# Side-chain swaps in a nanobody against a DUF2845 protein

Our target was the DUF2845 domain-containing protein from Aliiglaciecola.

Target sequence: MVFNFKRKCILGLCLIFSAGSAYADSMRCGSKLIKTGDSTIDVLLKCGDPNYKEDLSKHQKKHTRVNVERHLYKREKGQLQKILVFHDGVLVEIQNGPRN

Starting nanobody, numbered sequentially along the chain: QVKLQESGGGLVQPGGSLRLSCASSVPISSFNHMGWYRQAPGKQRELVAGIRKNGNTAYADSVKGRFTISRDDAKNTVFLQMNSLTTEDTAVYYCNAYDRRGGRLYNYWGQGTQVTVSS

Predicted complex (target, then binder):
């Protein structure tokens, strides 16, 4: 038996891979697509209101000049939830959350 | 250089009305959309209302039915009519203009105007 602990590391890497990407390239709302660079207004018009808006007031850094909003879209049952991160009204990141 | 200037803020009693204006130094038809944001003390800035070049509007749930965004392209001005105001509407209101062309983003902000709803 030439290998002994390599399987444990490989299983750990597979679990990280299977845990899913934290990032997505887009979010679909009907026939409409949301991508980074879209404004908060674009997202509202295409997808409607988010299910939840995170209160980030306690996480704001003292010296930051960027206003951050995080919006949760639960999506339909069986779909991955989406977390949209806006800086100064512009979508900069789409994160995958738990499956709804 | 694009400049946005808000006006019309002030002190008003609950149930009152105010009309905010945002004058642009360039034609507002040059932007994909414009909007109003607000920031209350200790809170993050949030979208209030937006209006596209084609006149389509969107509103935050908290202001639907009470606030109306409109535009006058001849005056290079966007307005926010605020009715049935409550103390929860107290904030600095910021005008925003957004444009995306040629792979570049142009995102402009005014300096803000204070709205205070207090008895």

Every structure and outcome here came from computation, and none was measured in an experiment.

## CDR2, CDR3 and CDR1 near the target's I41 and V90

Let's begin in the binder's CDR2 with G50S, a candidate that ranked far worse than the starting design. The glycine had only grazed I41, on a helix of the target, and with serine the complex could no longer be modelled with confidence. Glycine has no side chain and allows unusual backbone angles, so either the space or the flexibility may have mattered.

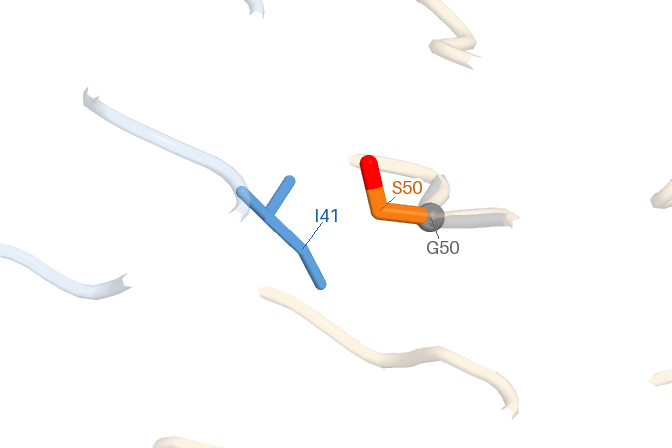
G50S is laid onto the earlier pose beside target I41, with the old residue gray, the new one orange and the target blue. Here and below, any dashes link polar atoms that lie close in one sampled model; the text counts only contacts that most of the models share.

Over in CDR3, L105P had a negative predicted effect. Leucine had brushed the target's G37 and V90, whereas proline rested against V90 alone. Further away, the binder's Q44 traded its packing against target L56 for D55, and binder R45 lost touch with target N67. Perhaps the rigid proline reshaped the loop and shifted how the framework sat.

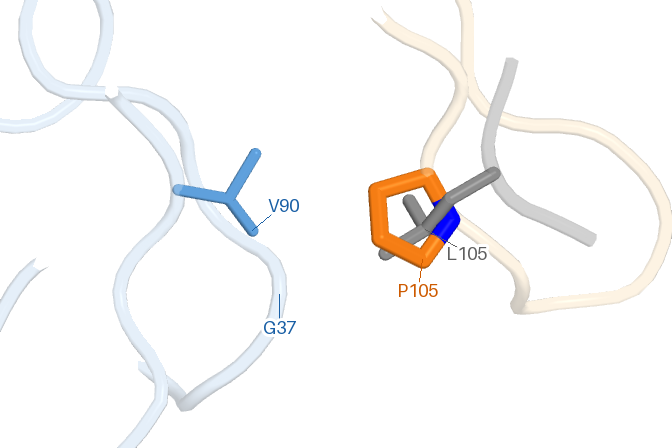
L105P is shown with the target's G37 and V90.

Then came G50L, which ranked far below the starting design. Where glycine had made glancing contact with the target's I41, leucine left no reliable binding arrangement. A hydrophobic side chain might seem a natural partner for isoleucine, but polar serine and nonpolar leucine had fared alike, which pointed to size or backbone shape.

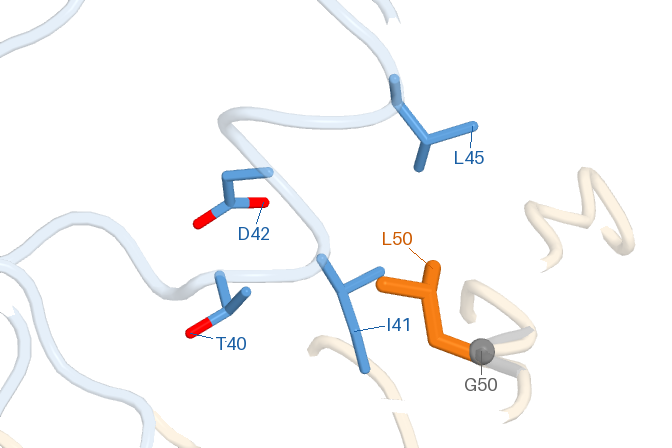
G50L is overlaid on the earlier pose, near target T40, I41, D42 and L45.

In CDR1, the swap H33L ranked better. Histidine had hydrogen-bonded to the target's S39 and leaned on I41. Leucine gave up that bond and lay against both I41 and D42. Meanwhile, the binder's Y37 gained contact with target T40 and I41, and its Y98 with target D38. A closer nonpolar fit around the helix plausibly outweighed the lost bond. This candidate became the parent, the design on which further swaps were made.

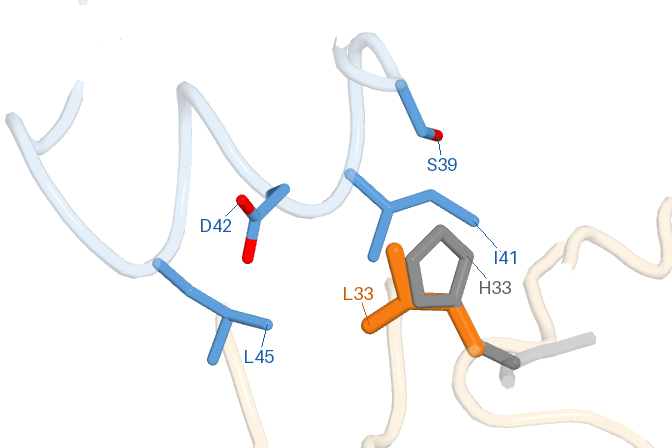
H33L appears among target residues S39, I41, D42 and L45.

## Along the target's G37 loop and the adjoining helix

With L33 in place, R100I in CDR3 had a strongly negative predicted effect. The arginine had formed a salt bridge with the target's D38, hydrogen-bonded to the backbone of T36 and G37, and rested on G37. With isoleucine, the binder's placement became uncertain. A short hydrocarbon offers neither charge nor hydrogen-bond donors, and this polar loop seemed to call for them.

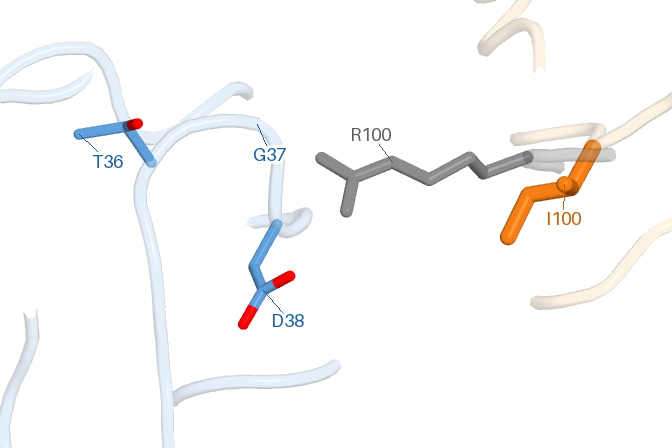
R100I is superimposed on the parent's pose, with target T36, G37 and D38.

The CDR2 swap G50L came up again, now alongside L33, and it ranked far worse than the parent. Glycine had still been just within reach of the target's I41, and leucine again yielded no dependable complex. Changing the CDR1 residue that shared I41 had apparently done nothing to accommodate a leucine here.

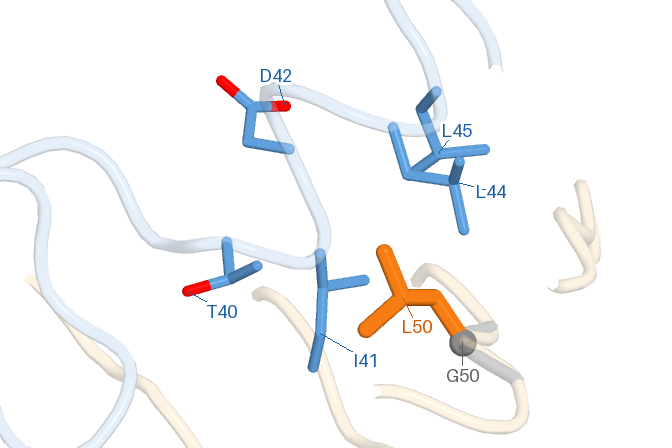
G50L is placed on the L33 parent's pose, facing target T40, I41, D42, L44 and L45.

What about Y98G, in CDR3? The predicted effect was large and negative. Tyrosine had hydrogen-bonded to the backbone of the target's G37 while lying across D38 and S39. Glycine removed the ring and hydroxyl together, and no convincing pose remained. It may also have loosened the binder's loop, so this candidate could not tell us which change mattered most.

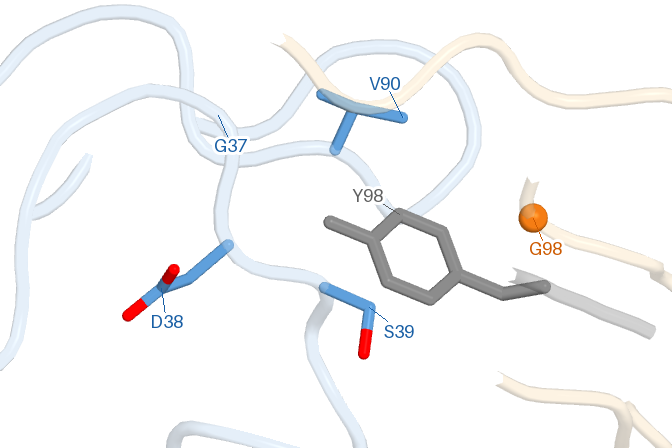
Y98G is drawn with target G37, D38, S39 and V90.

Further along CDR3, L105E also ranked far worse. In this parent, the leucine sat against the target's G37 and V90, while the glutamate version could not be positioned reliably. Neither glycine nor valine has a side chain that can pair with a carboxylate, so a likely cost was bringing a charge onto a nonpolar spot.

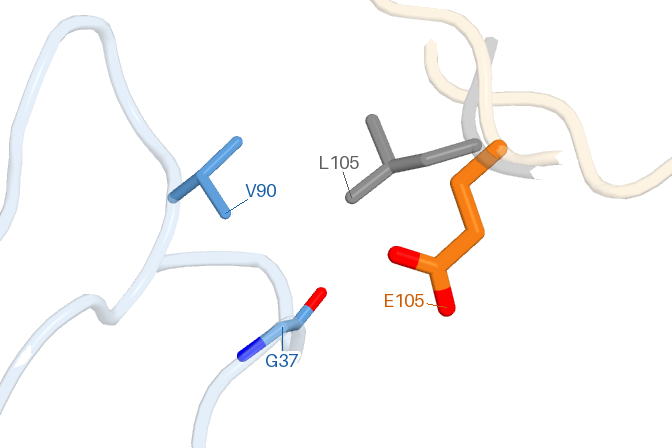
L105E is laid onto the parent's pose next to target G37 and V90.

Back in CDR1, L33R fell far below the parent. Leucine had fitted against the target's I41 and D42, and arginine gave no trustworthy model of the complex. You might have expected a salt bridge to D42, but that aspartate already had a partner in the binder's R52. Another long, positive side chain may have crowded the site while covering I41 poorly.

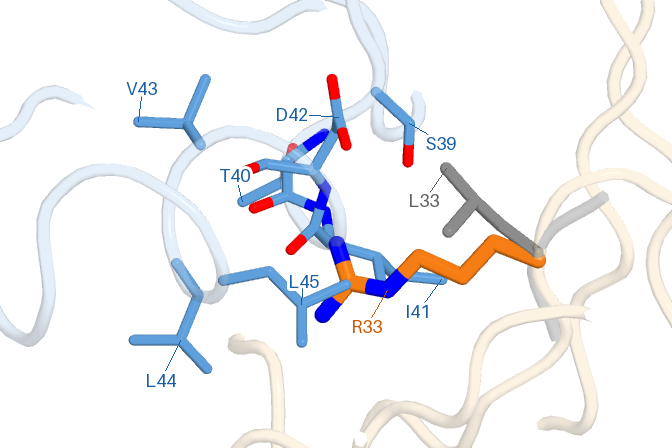
L33R is overlaid on the parent's pose along the target stretch from S39 to L45.

For R100T, in CDR3, the predicted effect was strongly negative. Arginine had reached the target's D38 and the backbone of T36 and G37, and with threonine no clear binding mode emerged. Threonine can form hydrogen bonds, yet it went the way of isoleucine. That suggested a need for arginine's length, its charge or both.

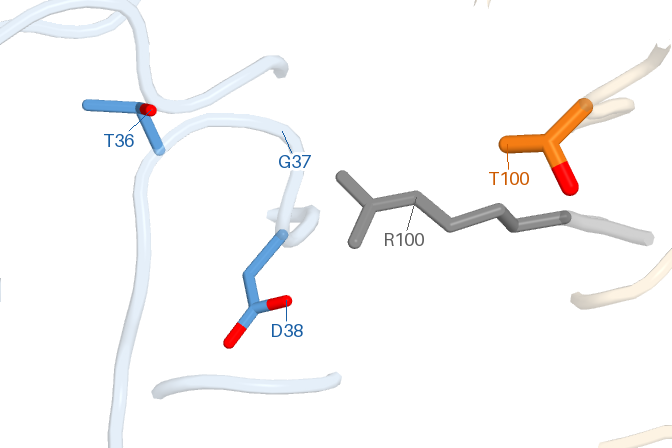
R100T is seen beside the target's T36, G37 and D38.

## Around the target's L44, L45 and D88

The next candidate carried A58G in CDR2 and ranked far worse. Alanine's methyl group had nestled against L44 and L45 on the target helix, and without it the pose was in doubt. Even such a small hydrophobic contact may have been important, although the extra backbone freedom of glycine could also have unsettled CDR2.

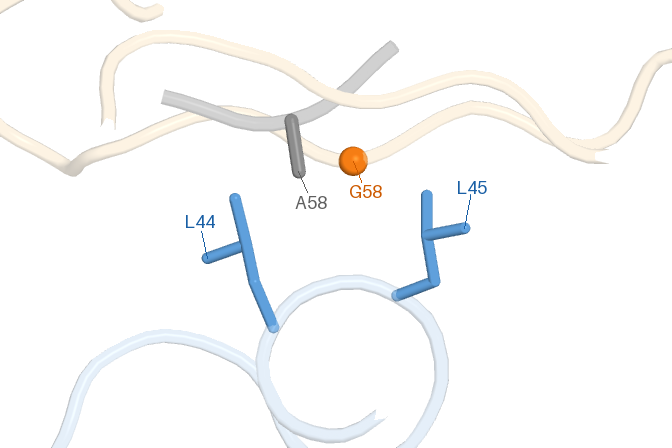
A58G is shown opposite target L44 and L45.

Near the end of CDR3, N107D had a large negative predicted effect. Asparagine had made a hydrogen bond to the backbone of the target's D88, whereas aspartate produced no credible complex. The two are almost the same shape, but aspartate lacks the amide's hydrogen-bond donor and would bring a negative charge toward an acidic residue. Either difference could have been responsible.

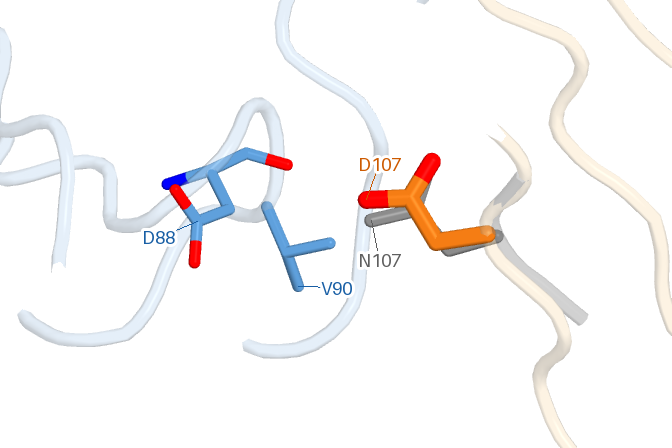
N107D is superimposed on the parent's pose, with target D88 and V90.

With R52I, in CDR2, the ranking was much worse. Arginine had done double duty, pairing with the target's D42 in a salt bridge and lying against L45. The isoleucine candidate could not be placed with any assurance. In principle it might have served the leucine, but it had nothing to offer the aspartate, so I would suspect the lost charge pair.

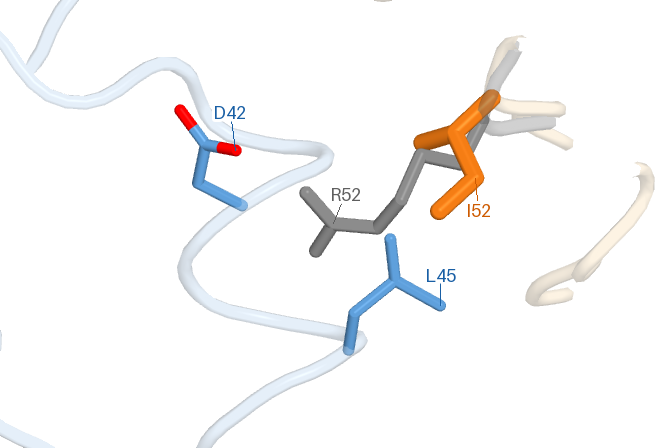
R52I appears with the target's D42 and L45.

Also in CDR2, Y59T ranked better. Tyrosine had only skimmed the target's L44 and D49, and threonine did the same. Elsewhere, the binder's R100 actually lost its hydrogen bond to the backbone of target T36, so the contacts did not explain the gain. The swap was carried forward, and the parent now held H33L+Y59T.

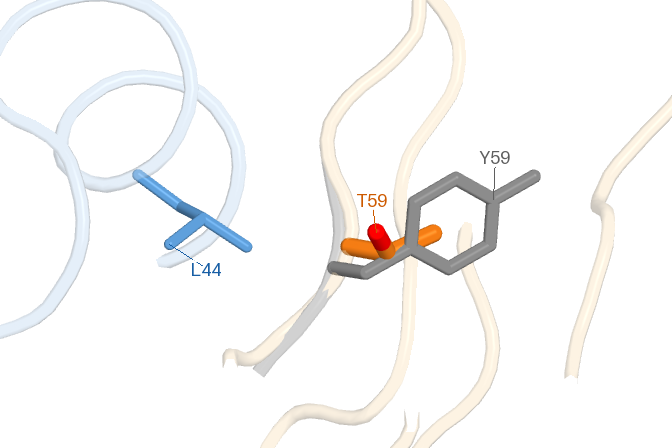
Y59T is drawn near target L44.

## CDR1 at the helix, CDR3 at the target's backbone

On that parent, L33Y in CDR1 ranked far worse. Leucine had kept its place against the target's I41 and D42, but tyrosine left the complex poorly defined. Histidine had been workable here and leucine better, while arginine and tyrosine both did badly. The simplest reading was a site with room for only a medium-sized side chain.

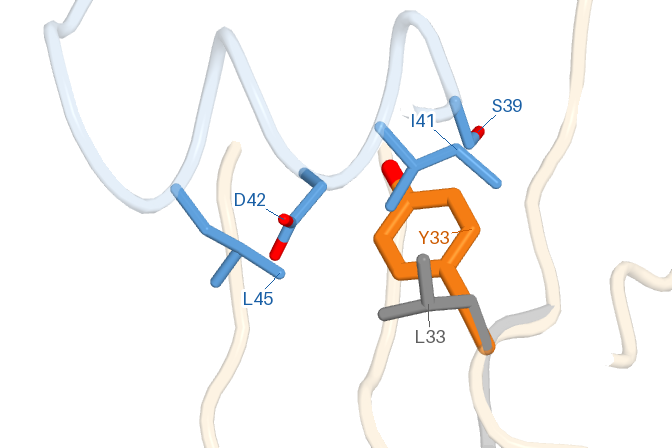
L33Y is set onto the parent's pose among target S39, I41, D42 and L45.

Turning to CDR3, the predicted effect of Y98L was strongly negative. Tyrosine had been hydrogen-bonded to the backbone of target G37 and in contact with S39, and leucine gave no secure placement. Taken with the glycine result, this suggested that hydrophobic bulk alone was not enough, and that the flat ring, its hydroxyl or both were needed.

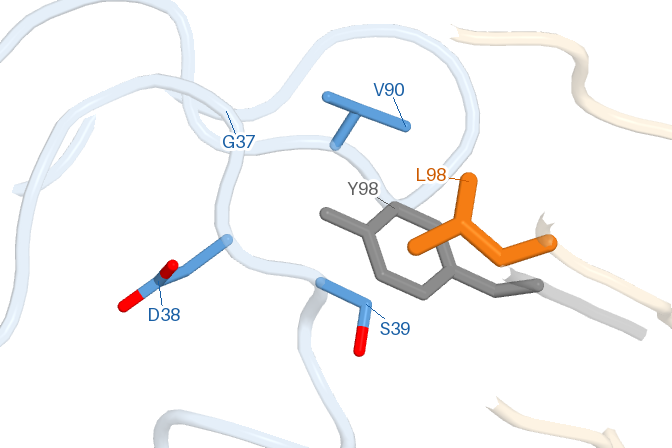
Y98L is shown with target residues G37, D38, S39 and V90.

In the same loop, N107A ranked far below the parent. Alanine's side chain could not reproduce asparagine's hydrogen bond to the backbone of target D88, and the predicted pose was unreliable. Because alanine is neutral, charge repulsion could not account for both swaps at this position. The missing amide was the more likely common cause.

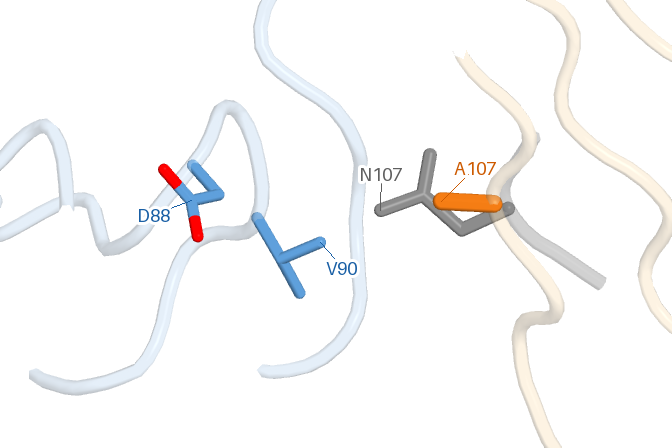
N107A is pictured beside target D88 and V90.

## The interface as a whole

The best design overall was H33L+Y59T, which ranked far better than the start and had a confidently predicted interface.

Its sequence was: QVKLQESGGGLVQPGGSLRLSCASSVPISSFNLMGWYRQAPGKQRELVAGIRKNGNTATADSVKGRFTISRDDAKNTVFLQMNSLTTEDTAVYYCNAYDRRGGRLYNYWGQGTQVTVSS

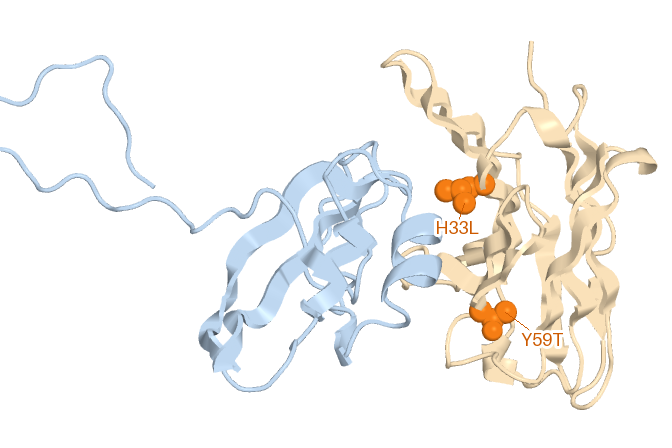
The whole final complex is shown with the target pale blue, the binder pale orange and the side chains from H33L+Y59T as orange spheres.

So what did this target want from a binder? Along its helix, the predictions favored compact, mostly nonpolar partners: the binder's L33 against target I41 and D42, its A58 against target L44 and L45, and glycine at binder position 50. The binder's framework residues Y37 and L47 added cover over target T40 and I41. Threonine was preferred to tyrosine at binder position 59, for no evident reason.

Around that patch, the predictions favored long, positive side chains opposite the acids, with binder R52 at target D42 and binder R100 at target D38. They also favored hydrogen bonds to the target's loop backbone, from binder Y98 to G37 and from binder N107 to D88, along with a leucine at binder position 105 beside target V90. Framework contacts extended the surface, including binder E46 with target K53 and binder W109 with target D88, but no swap tested them.

As for what to avoid, the predictions went against adding a side chain at binder position 50, large residues at 33, proline or negative charge at 105, and glycine at 58. They also disfavored giving up either arginine, the tyrosine at 98 or the amide at 107 for residues unable to make the same polar contacts.